# Fitting a Minibinder to a Helix and a Strand Edge

The target is a YbjN domain-containing protein from the Terrabacteria group. Its binding site poses two chemical problems at once. One part is a helix whose exposed face is mostly greasy, with a few polar groups among the hydrophobic ones. The other is a strand with an open edge, where backbone groups need partners and charged side chains alternate with hydrophobic ones. A binder must bury oil against the first and pair in register with the second, without stranding a charge.

Nothing here was tested in the laboratory: the structures and the effects on binding are all a model's predictions.

Target sequence: MCPISAPESKRLAIAEFITRANYGMMIGNFELDFSDGEIRYKTGIDVEGDKLTSALINHLVYANLTMMDEYLPGIRAVIENNVFPQDAIAQIEQ

Starting binder sequence: MEEKKIYRFNVNDYDEEDDEEEEDVEEYLEKLKKLLEDPNYDIEELAELIIKLLLKKVKKYRKEPGSYEIIFIFKTGGGRHYIEIILRWKNN

In silico complex, binder last:
Amino acid sequence: MCPISAPESKRLAIAEFITRANYGMMIGNFELDFSDGEIRYKTGIDVEGDKLTSALINHLVYANLTMMDEYLPGIRAVIENNVFPQDAIAQIEQ
Amino acid sequence: MEEKKIYRFNVNDYDEEDDEEEEDVEEYLEKLKKLLEDPNYDIEELAELIIKLLLKKVKKYRKEPGSYEIIFIFKTGGGRHYIEIILRWKNN
């Protein structure tokens, strides 16, 4: 099994891409591990002193699914097609 | 000390069960609601329901073909209840 990874030559471009994508996100964010290029989307919640509800879970799940689906084409454009991060973001957020 | 449990599941290609729809997202949400009413709910059963909910949502809102890996992190103990959901895109 091989995780998604940005090749070393693309890690700075992906870092810019996800930084632009993350700005304005309400729940969750993309992360890049510079050591191996892994790209992932993370949501989480701390319910200390309260309880976990199905509505909270649904929102976390929905954010993970929709953000990954929405931005994955831009991630591929940067890595596979040498698209500049600013252009890839513009295509997605137009 | 906090105890960390990690569950890994691979989201398969969407071909299996495409045409045979039984339950929709609302049915899984109701099952989650009932499970969480038990103050001693089973964390493994919770993880299974979350995975099924993700699979239904992926099937219903499919926009990008590919493989996904889903990682759950539950931290319990010390009065903390924390859940983290990580979705990773996997090369095909």

In the starting model, the binder's helices 2 and 3 lay leucines and isoleucines along the target's helix, near Ile57, Val61 and Leu65. The binder's strand 3 pairs with the target's strand from Tyr41 to Val47. Each mutant below is compared with the running best, which at first is this starting design.

## Lys33Asp, Val58Ala and His81Thr

The mutations fall on helix 2, helix 3 and strand 3 of the binder. The triple mutant is more likely to bind, by the model, and becomes the running best. Lys33 hardly meets the target, whereas Asp33 hydrogen-bonds with the target's Ser54, including its backbone. Ala58 still touches the target's Leu65, and Thr81 keeps the backbone pairing with Val47 while adding side-chain contact. The new polar partner for Ser54 may help, but the three changes are not separated.

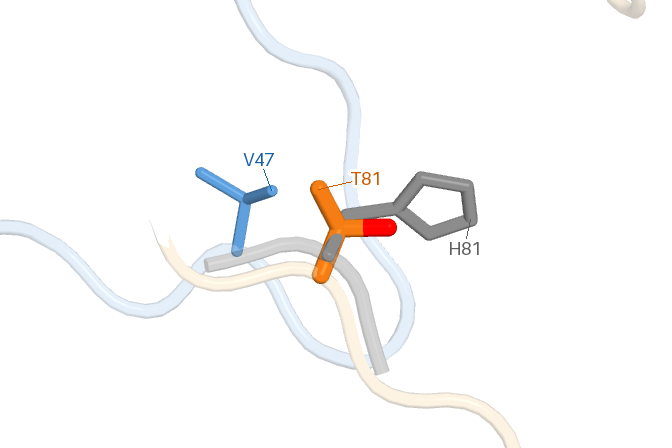
His81Thr beside the target's Val47, with the old side chain gray, the new one orange and the target's residues blue. In every panel, a dashed line is a polar contact in that particular model; the discussion ignores those that don't recur across predictions.

## Ile86Ala

Position 86 is on strand 3, where Ile86 lies against the target's Arg40 and Lys42. Predicted affinity is essentially unchanged in this mutant, and the running best stays. Ala86 gives up Arg40 but still touches Lys42. Perhaps a greasy side chain earns little beside two charged ones, so trimming it costs little.

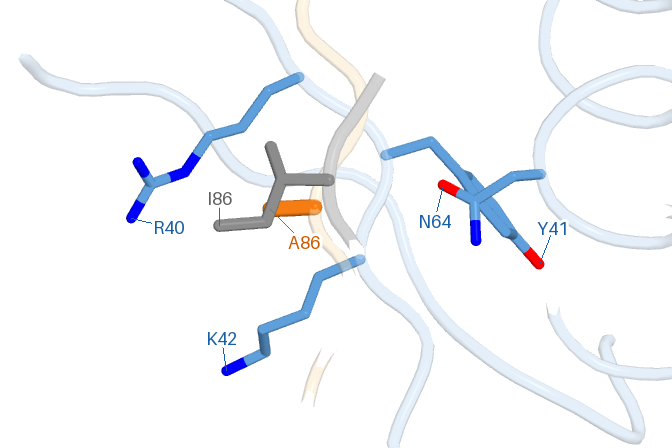
Ile86Ala with the target's Arg40, Tyr41, Lys42 and Asn64.

## Leu87Met

This mutation, also on strand 3, exchanges one large hydrophobic side chain for another. Predicted affinity rises, and Met87 is carried forward. Before and after, residue 87 pairs through its backbone with the target's Tyr41 and rests on Asn64, Leu65 and Met68. The contacts are the same, so they do not explain the gain.

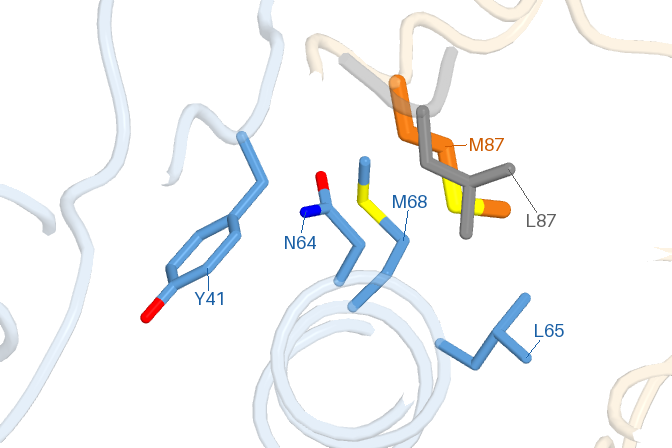
Leu87Met with the target's Tyr41, Asn64, Leu65 and Met68.

## Phe72Tyr

Phe72 is on strand 2 of the binder, away from the target, and the mutation adds a single hydroxyl group. The mutant is less likely to bind, by the model, and is set aside. Neither side chain has a steady contact with the target. Nearby, the binder's Tyr68 gains the target's Leu65 while Ala58 loses it, a small shift that leaves the result unexplained.

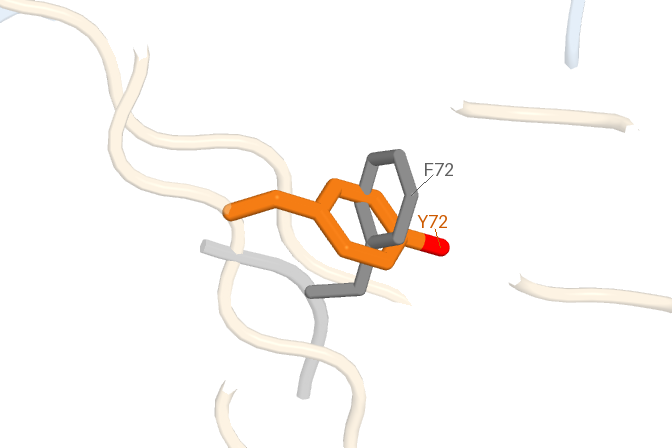
Phe72Tyr, with no target residue close enough to be drawn.

## Leu46Val, Leu53Trp and Arg62Phe

Two of these mutations reshape helix 3, and the third replaces a charged loop residue with an aromatic one. Predicted affinity falls, so the running best stands. Val46 loses what little contact Leu46 had, and Trp53 rests on the target's Val61 alone. Arg62 had a salt bridge with the target's Asp69; Phe62 touches Leu65, Met68 and Asp69 but cannot replace that charge pairing. This may contribute, though the trial cannot isolate it.

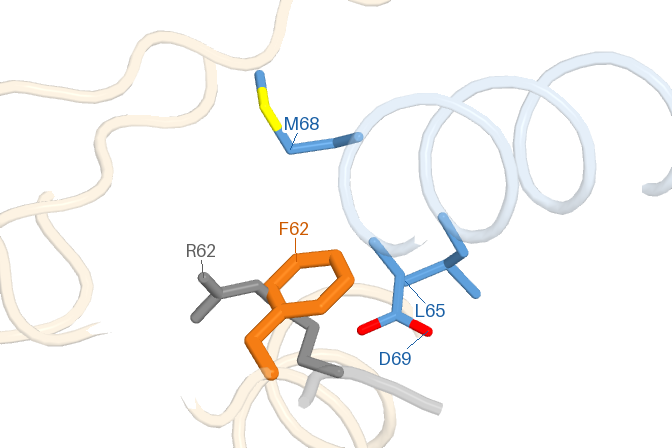
Arg62Phe with the target's Leu65, Met68 and Asp69, the old binder laid onto the new pose.

## Leu36His and Met87Ala

Here a helix 2 leucine becomes polar and the strand 3 methionine is cut short. The double mutant is far less likely to bind, by the model, and is not kept. His36 gains a hydrogen bond to the backbone of the target's Leu52 but loses contact with Thr53. Ala87 keeps its pairing with Tyr41 yet no longer reaches Leu65. Leucine and methionine both fill this spot, so alanine is probably too small for it, but His36 may share the blame.

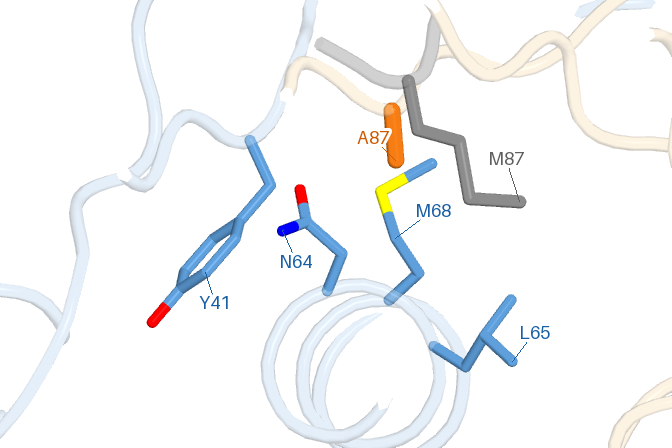
Met87Ala with the target's Tyr41, Asn64, Leu65 and Met68.

## Thr76Lys, Ile83His and Arg88Lys

One mutation is on strand 2 and two are on strand 3. Predicted affinity rises, and all three mutations join the running best. Lys76 has no steady contact with the target, as Thr76 had none. His83 keeps the backbone pairing with the target's Ile45 and adds contact with Leu52. Lys88 holds the salt bridge to Glu38 that Arg88 made, as expected when positive charge is conserved. Which change brings the gain is not known.

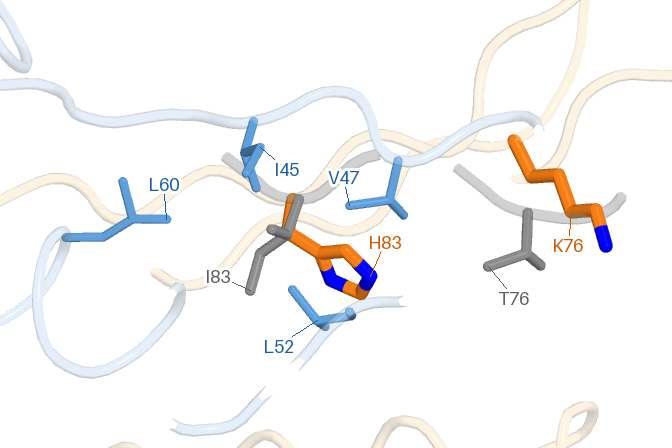
Ile83His and Thr76Lys with the target's Ile45, Val47, Leu52 and Leu60.

## Glu84Met, Ile85Phe and Ile86Val

Three neighbors on strand 3 change together. The mutant is far less likely to bind, by the model, and the running best remains. Ile85 pairs through its backbone with the target's Thr43 and Asn64 and also rests on Asn64. Phe85 loses all of this and lies on Lys42 instead, while Val86 moves from Arg40 and Lys42 to Asn64. Met84 makes only loose contacts. The bulk of phenylalanine may be what disturbs the strand pairing, but the mutations were not tried apart.

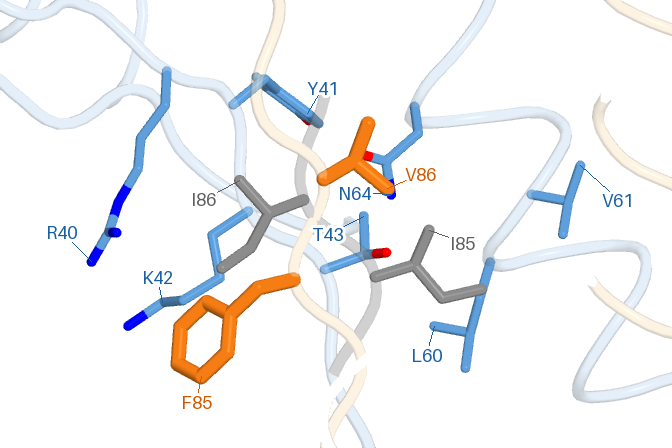
Ile85Phe and Ile86Val with the target's Arg40, Tyr41, Lys42, Thr43, Leu60, Val61 and Asn64.

## Asp33Met, Lys88Arg and Lys90Ile

The first mutation is on helix 2, the others near the end of strand 3. Predicted affinity falls sharply, and none is adopted. Met33 loses both hydrogen bonds with the target's Ser54. Arg88 retains the salt bridge to Glu38 and also touches Pro3; Ile90 keeps Met1 but loses Pro3. A likely contributor is the loss of a polar partner for Ser54, although Lys57 also loses its contacts with Val61 and Tyr62.

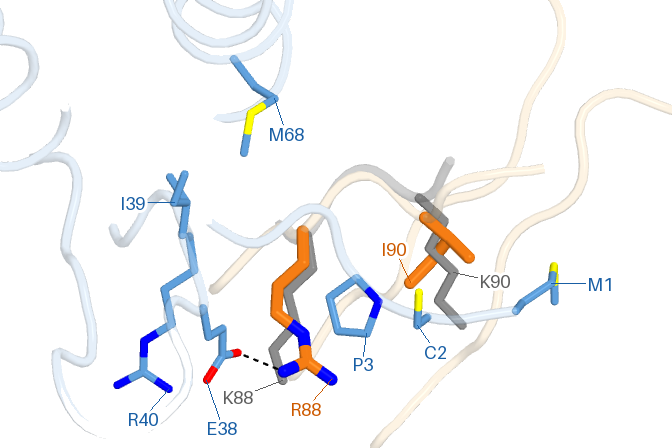
Lys88Arg and Lys90Ile with the target's Met1, Cys2, Pro3, Glu38, Ile39, Arg40 and Met68.

## Leu36Ile, Ile85Ser and Asn92Gly

These mutations touch helix 2, strand 3 and the tail of the binder. The mutant is far less likely to bind, by the model, and is dropped. Ile36 keeps the target's Thr53 but loses Leu52. Ser85 still pairs with Thr43, yet its contacts with Asn64 disappear. Gly92 gives up a slight contact with Met1. Serine is small and polar where isoleucine offered bulk, which may matter here, with the other two changes as possible partners in the loss.

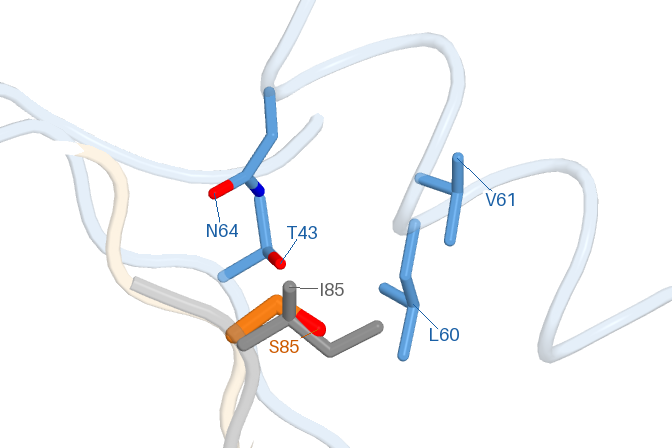
Ile85Ser with the target's Thr43, Leu60, Val61 and Asn64.

## Leu32Ala, Arg80Trp and Glu84Lys

One large helix 2 side chain shrinks, and two charged strand 3 residues change character. Predicted affinity drops by a large margin, leaving the running best in place. Ala32 loses the target's Ile57 and nearly all of Ser54. Trp80 abandons Asp46, and Lys84 has only a faint contact with Ile45. Lost hydrophobic bulk and lost positive charge near Asp46 are both plausible reasons, and the trial does not choose between them.

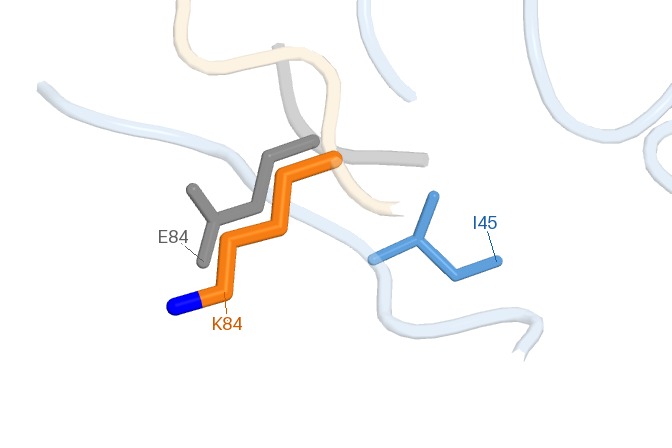
Glu84Lys with the target's Ile45, the old binder laid onto the new pose.

## Tyr61Leu and Glu64Asn

Position 61 is near the end of helix 3, and position 64 is in the loop after it. The double mutant is more likely to bind, by the model, and becomes the running best. Tyr61 touches the target's Tyr62, whereas Leu61 turns to Leu65. Glu64 has no steady contact; Asn64 hydrogen-bonds with Asp69 through both its side chain and its backbone, and also touches Leu72. Removing a negative charge near Asp69 probably helps, even though Arg62 loses its salt bridge there.

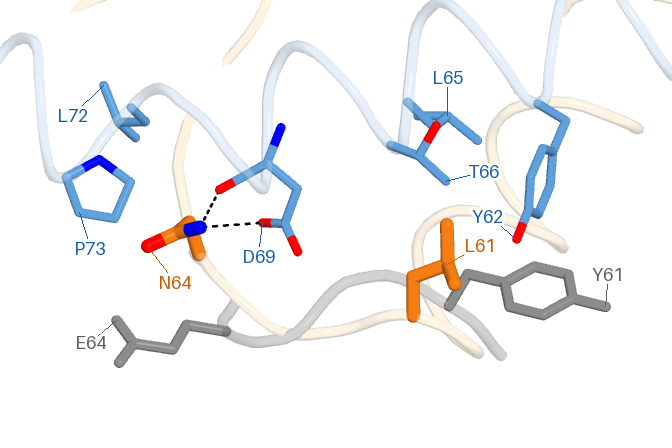
Glu64Asn and Tyr61Leu with the target's Tyr62, Leu65, Thr66, Asp69, Leu72 and Pro73.

## Leu36Ile, Leu53Tyr and Lys88Asp

This mutant alters helix 2, helix 3 and strand 3. It is far less likely to bind, by the model, and goes no further. Ile36 again loses the target's Leu52. Tyr53 gains a hydrogen bond to Asn58, but Lys57 loses its own. Asp88 sits close to Glu38, so a salt bridge gives way to like charges, a probable source of trouble, though not an isolated one.

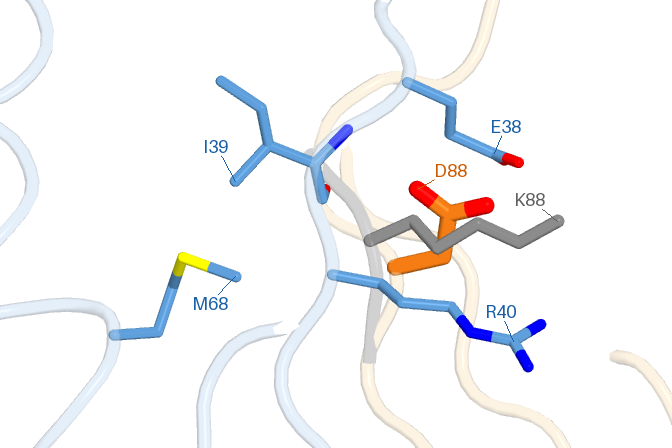
Lys88Asp with the target's Glu38, Ile39, Arg40 and Met68.

## Arg80His and Thr81Lys

Both mutations are at the start of strand 3. Predicted affinity barely moves, and the running best is retained. His80 trades the salt bridge with the target's Asp46 for a hydrogen bond. Lys81 preserves the backbone pairing with Val47 and still touches Glu48, but loses its hydrogen bonds there. Keeping polar partners for these acids may be enough to hold the prediction level.

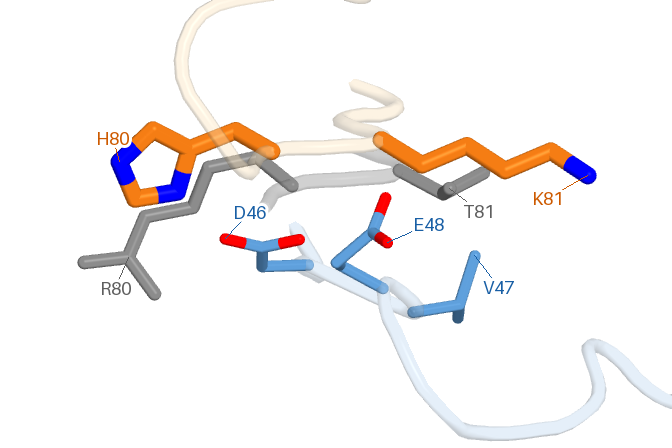
Thr81Lys and Arg80His with the target's Asp46, Val47 and Glu48.

## Ile50Leu

This single mutation on helix 3 moves one branch of a hydrophobic side chain. Predicted affinity falls, so Ile50 stays. Ile50 rests firmly on the target's Ile57, while Leu50 touches Ile57 and Val61 only loosely. Lys57 also lets go of Val61 and Tyr62. The two side chains are equal in size, so shape is the likelier issue.

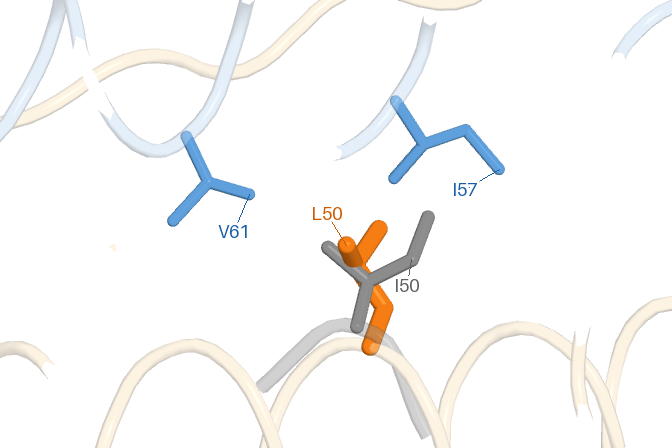
Ile50Leu with the target's Ile57 and Val61.

## Lys57Tyr, Leu61Tyr and Glu69Asp

Two tyrosines enter helix 3, and an acid on strand 2 is shortened. The mutant is less likely to bind, by the model, and the running best is unchanged. Tyr57 keeps the hydrogen bond to the target's Asn58 and touches Val61 and Tyr62, much as Lys57 does. Tyr61 leaves Leu65 for Tyr62, and Asp69 of the binder, like Glu69, meets nothing steadily. Losing a purely hydrophobic partner for Leu65 may weigh against the mutant, but the changes are not separated.

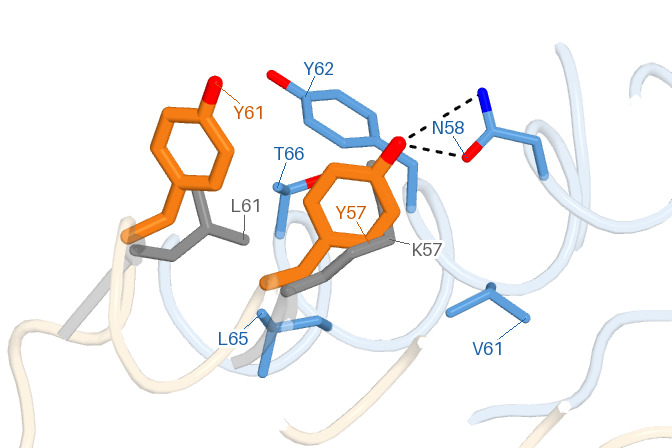
Lys57Tyr and Leu61Tyr with the target's Asn58, Val61, Tyr62, Leu65 and Thr66.

## The Design That Emerges

The overall best is the Tyr61Leu and Glu64Asn mutant, which also carries Lys33Asp, Val58Ala, His81Thr, Leu87Met, Thr76Lys, Ile83His and Arg88Lys. It is far more likely to bind than the starting design, by the model, and its modelled interface is confident.

Final binder sequence: MEEKKIYRFNVNDYDEEDDEEEEDVEEYLEKLDKLLEDPNYDIEELAELIIKLLLKKAKKLRKNPGSYEIIFIFKKGGGRTYHEIIMKWKNN

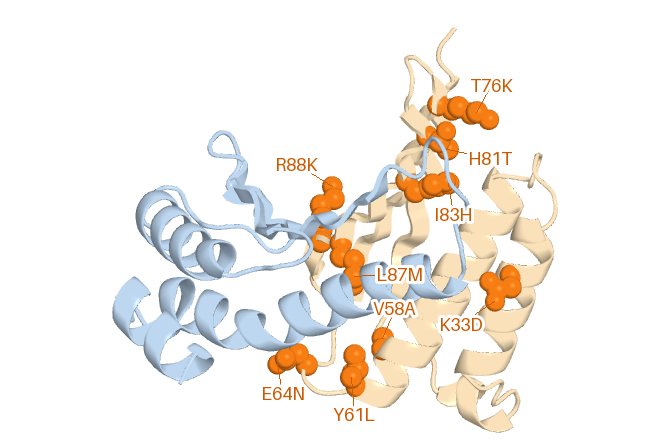
The whole final complex, with the target pale blue, the binder pale orange and the side chains that differ from the start as orange spheres.

## What This Target Wants from a Binder

Against the target's helix, the predictions favor well-shaped hydrophobic side chains. Ile50 is the clearest case, since even leucine does worse there alone. Leu32, Leu36 and Leu61 fit the same pattern, but their replacements were tried only alongside other changes. Asp33, which hydrogen-bonds with Ser54, appears in a gain and its loss in a large drop, again in company.

Along the strand, the predictions favor keeping the backbone pairing and matching each side chain to its neighbor. Position 87 wants a large hydrophobic residue, methionine over leucine. Position 85 seems to want isoleucine, as both phenylalanine and serine appear in much weaker mutants. Position 88 should stay positive opposite Glu38, and position 80 should keep a polar partner for Asp46. Position 86 is forgiving, at least of alanine. In the loop, Asn64 suits Asp69 better than an acid appears to.

What to avoid, then, is a negative charge beside Glu38 or Asp69, a shrunken side chain in a hydrophobic contact, and bulk that may disturb the strand. Phe72 adds a caution: a residue that never touches the target can still matter to the prediction, for reasons the contacts do not show.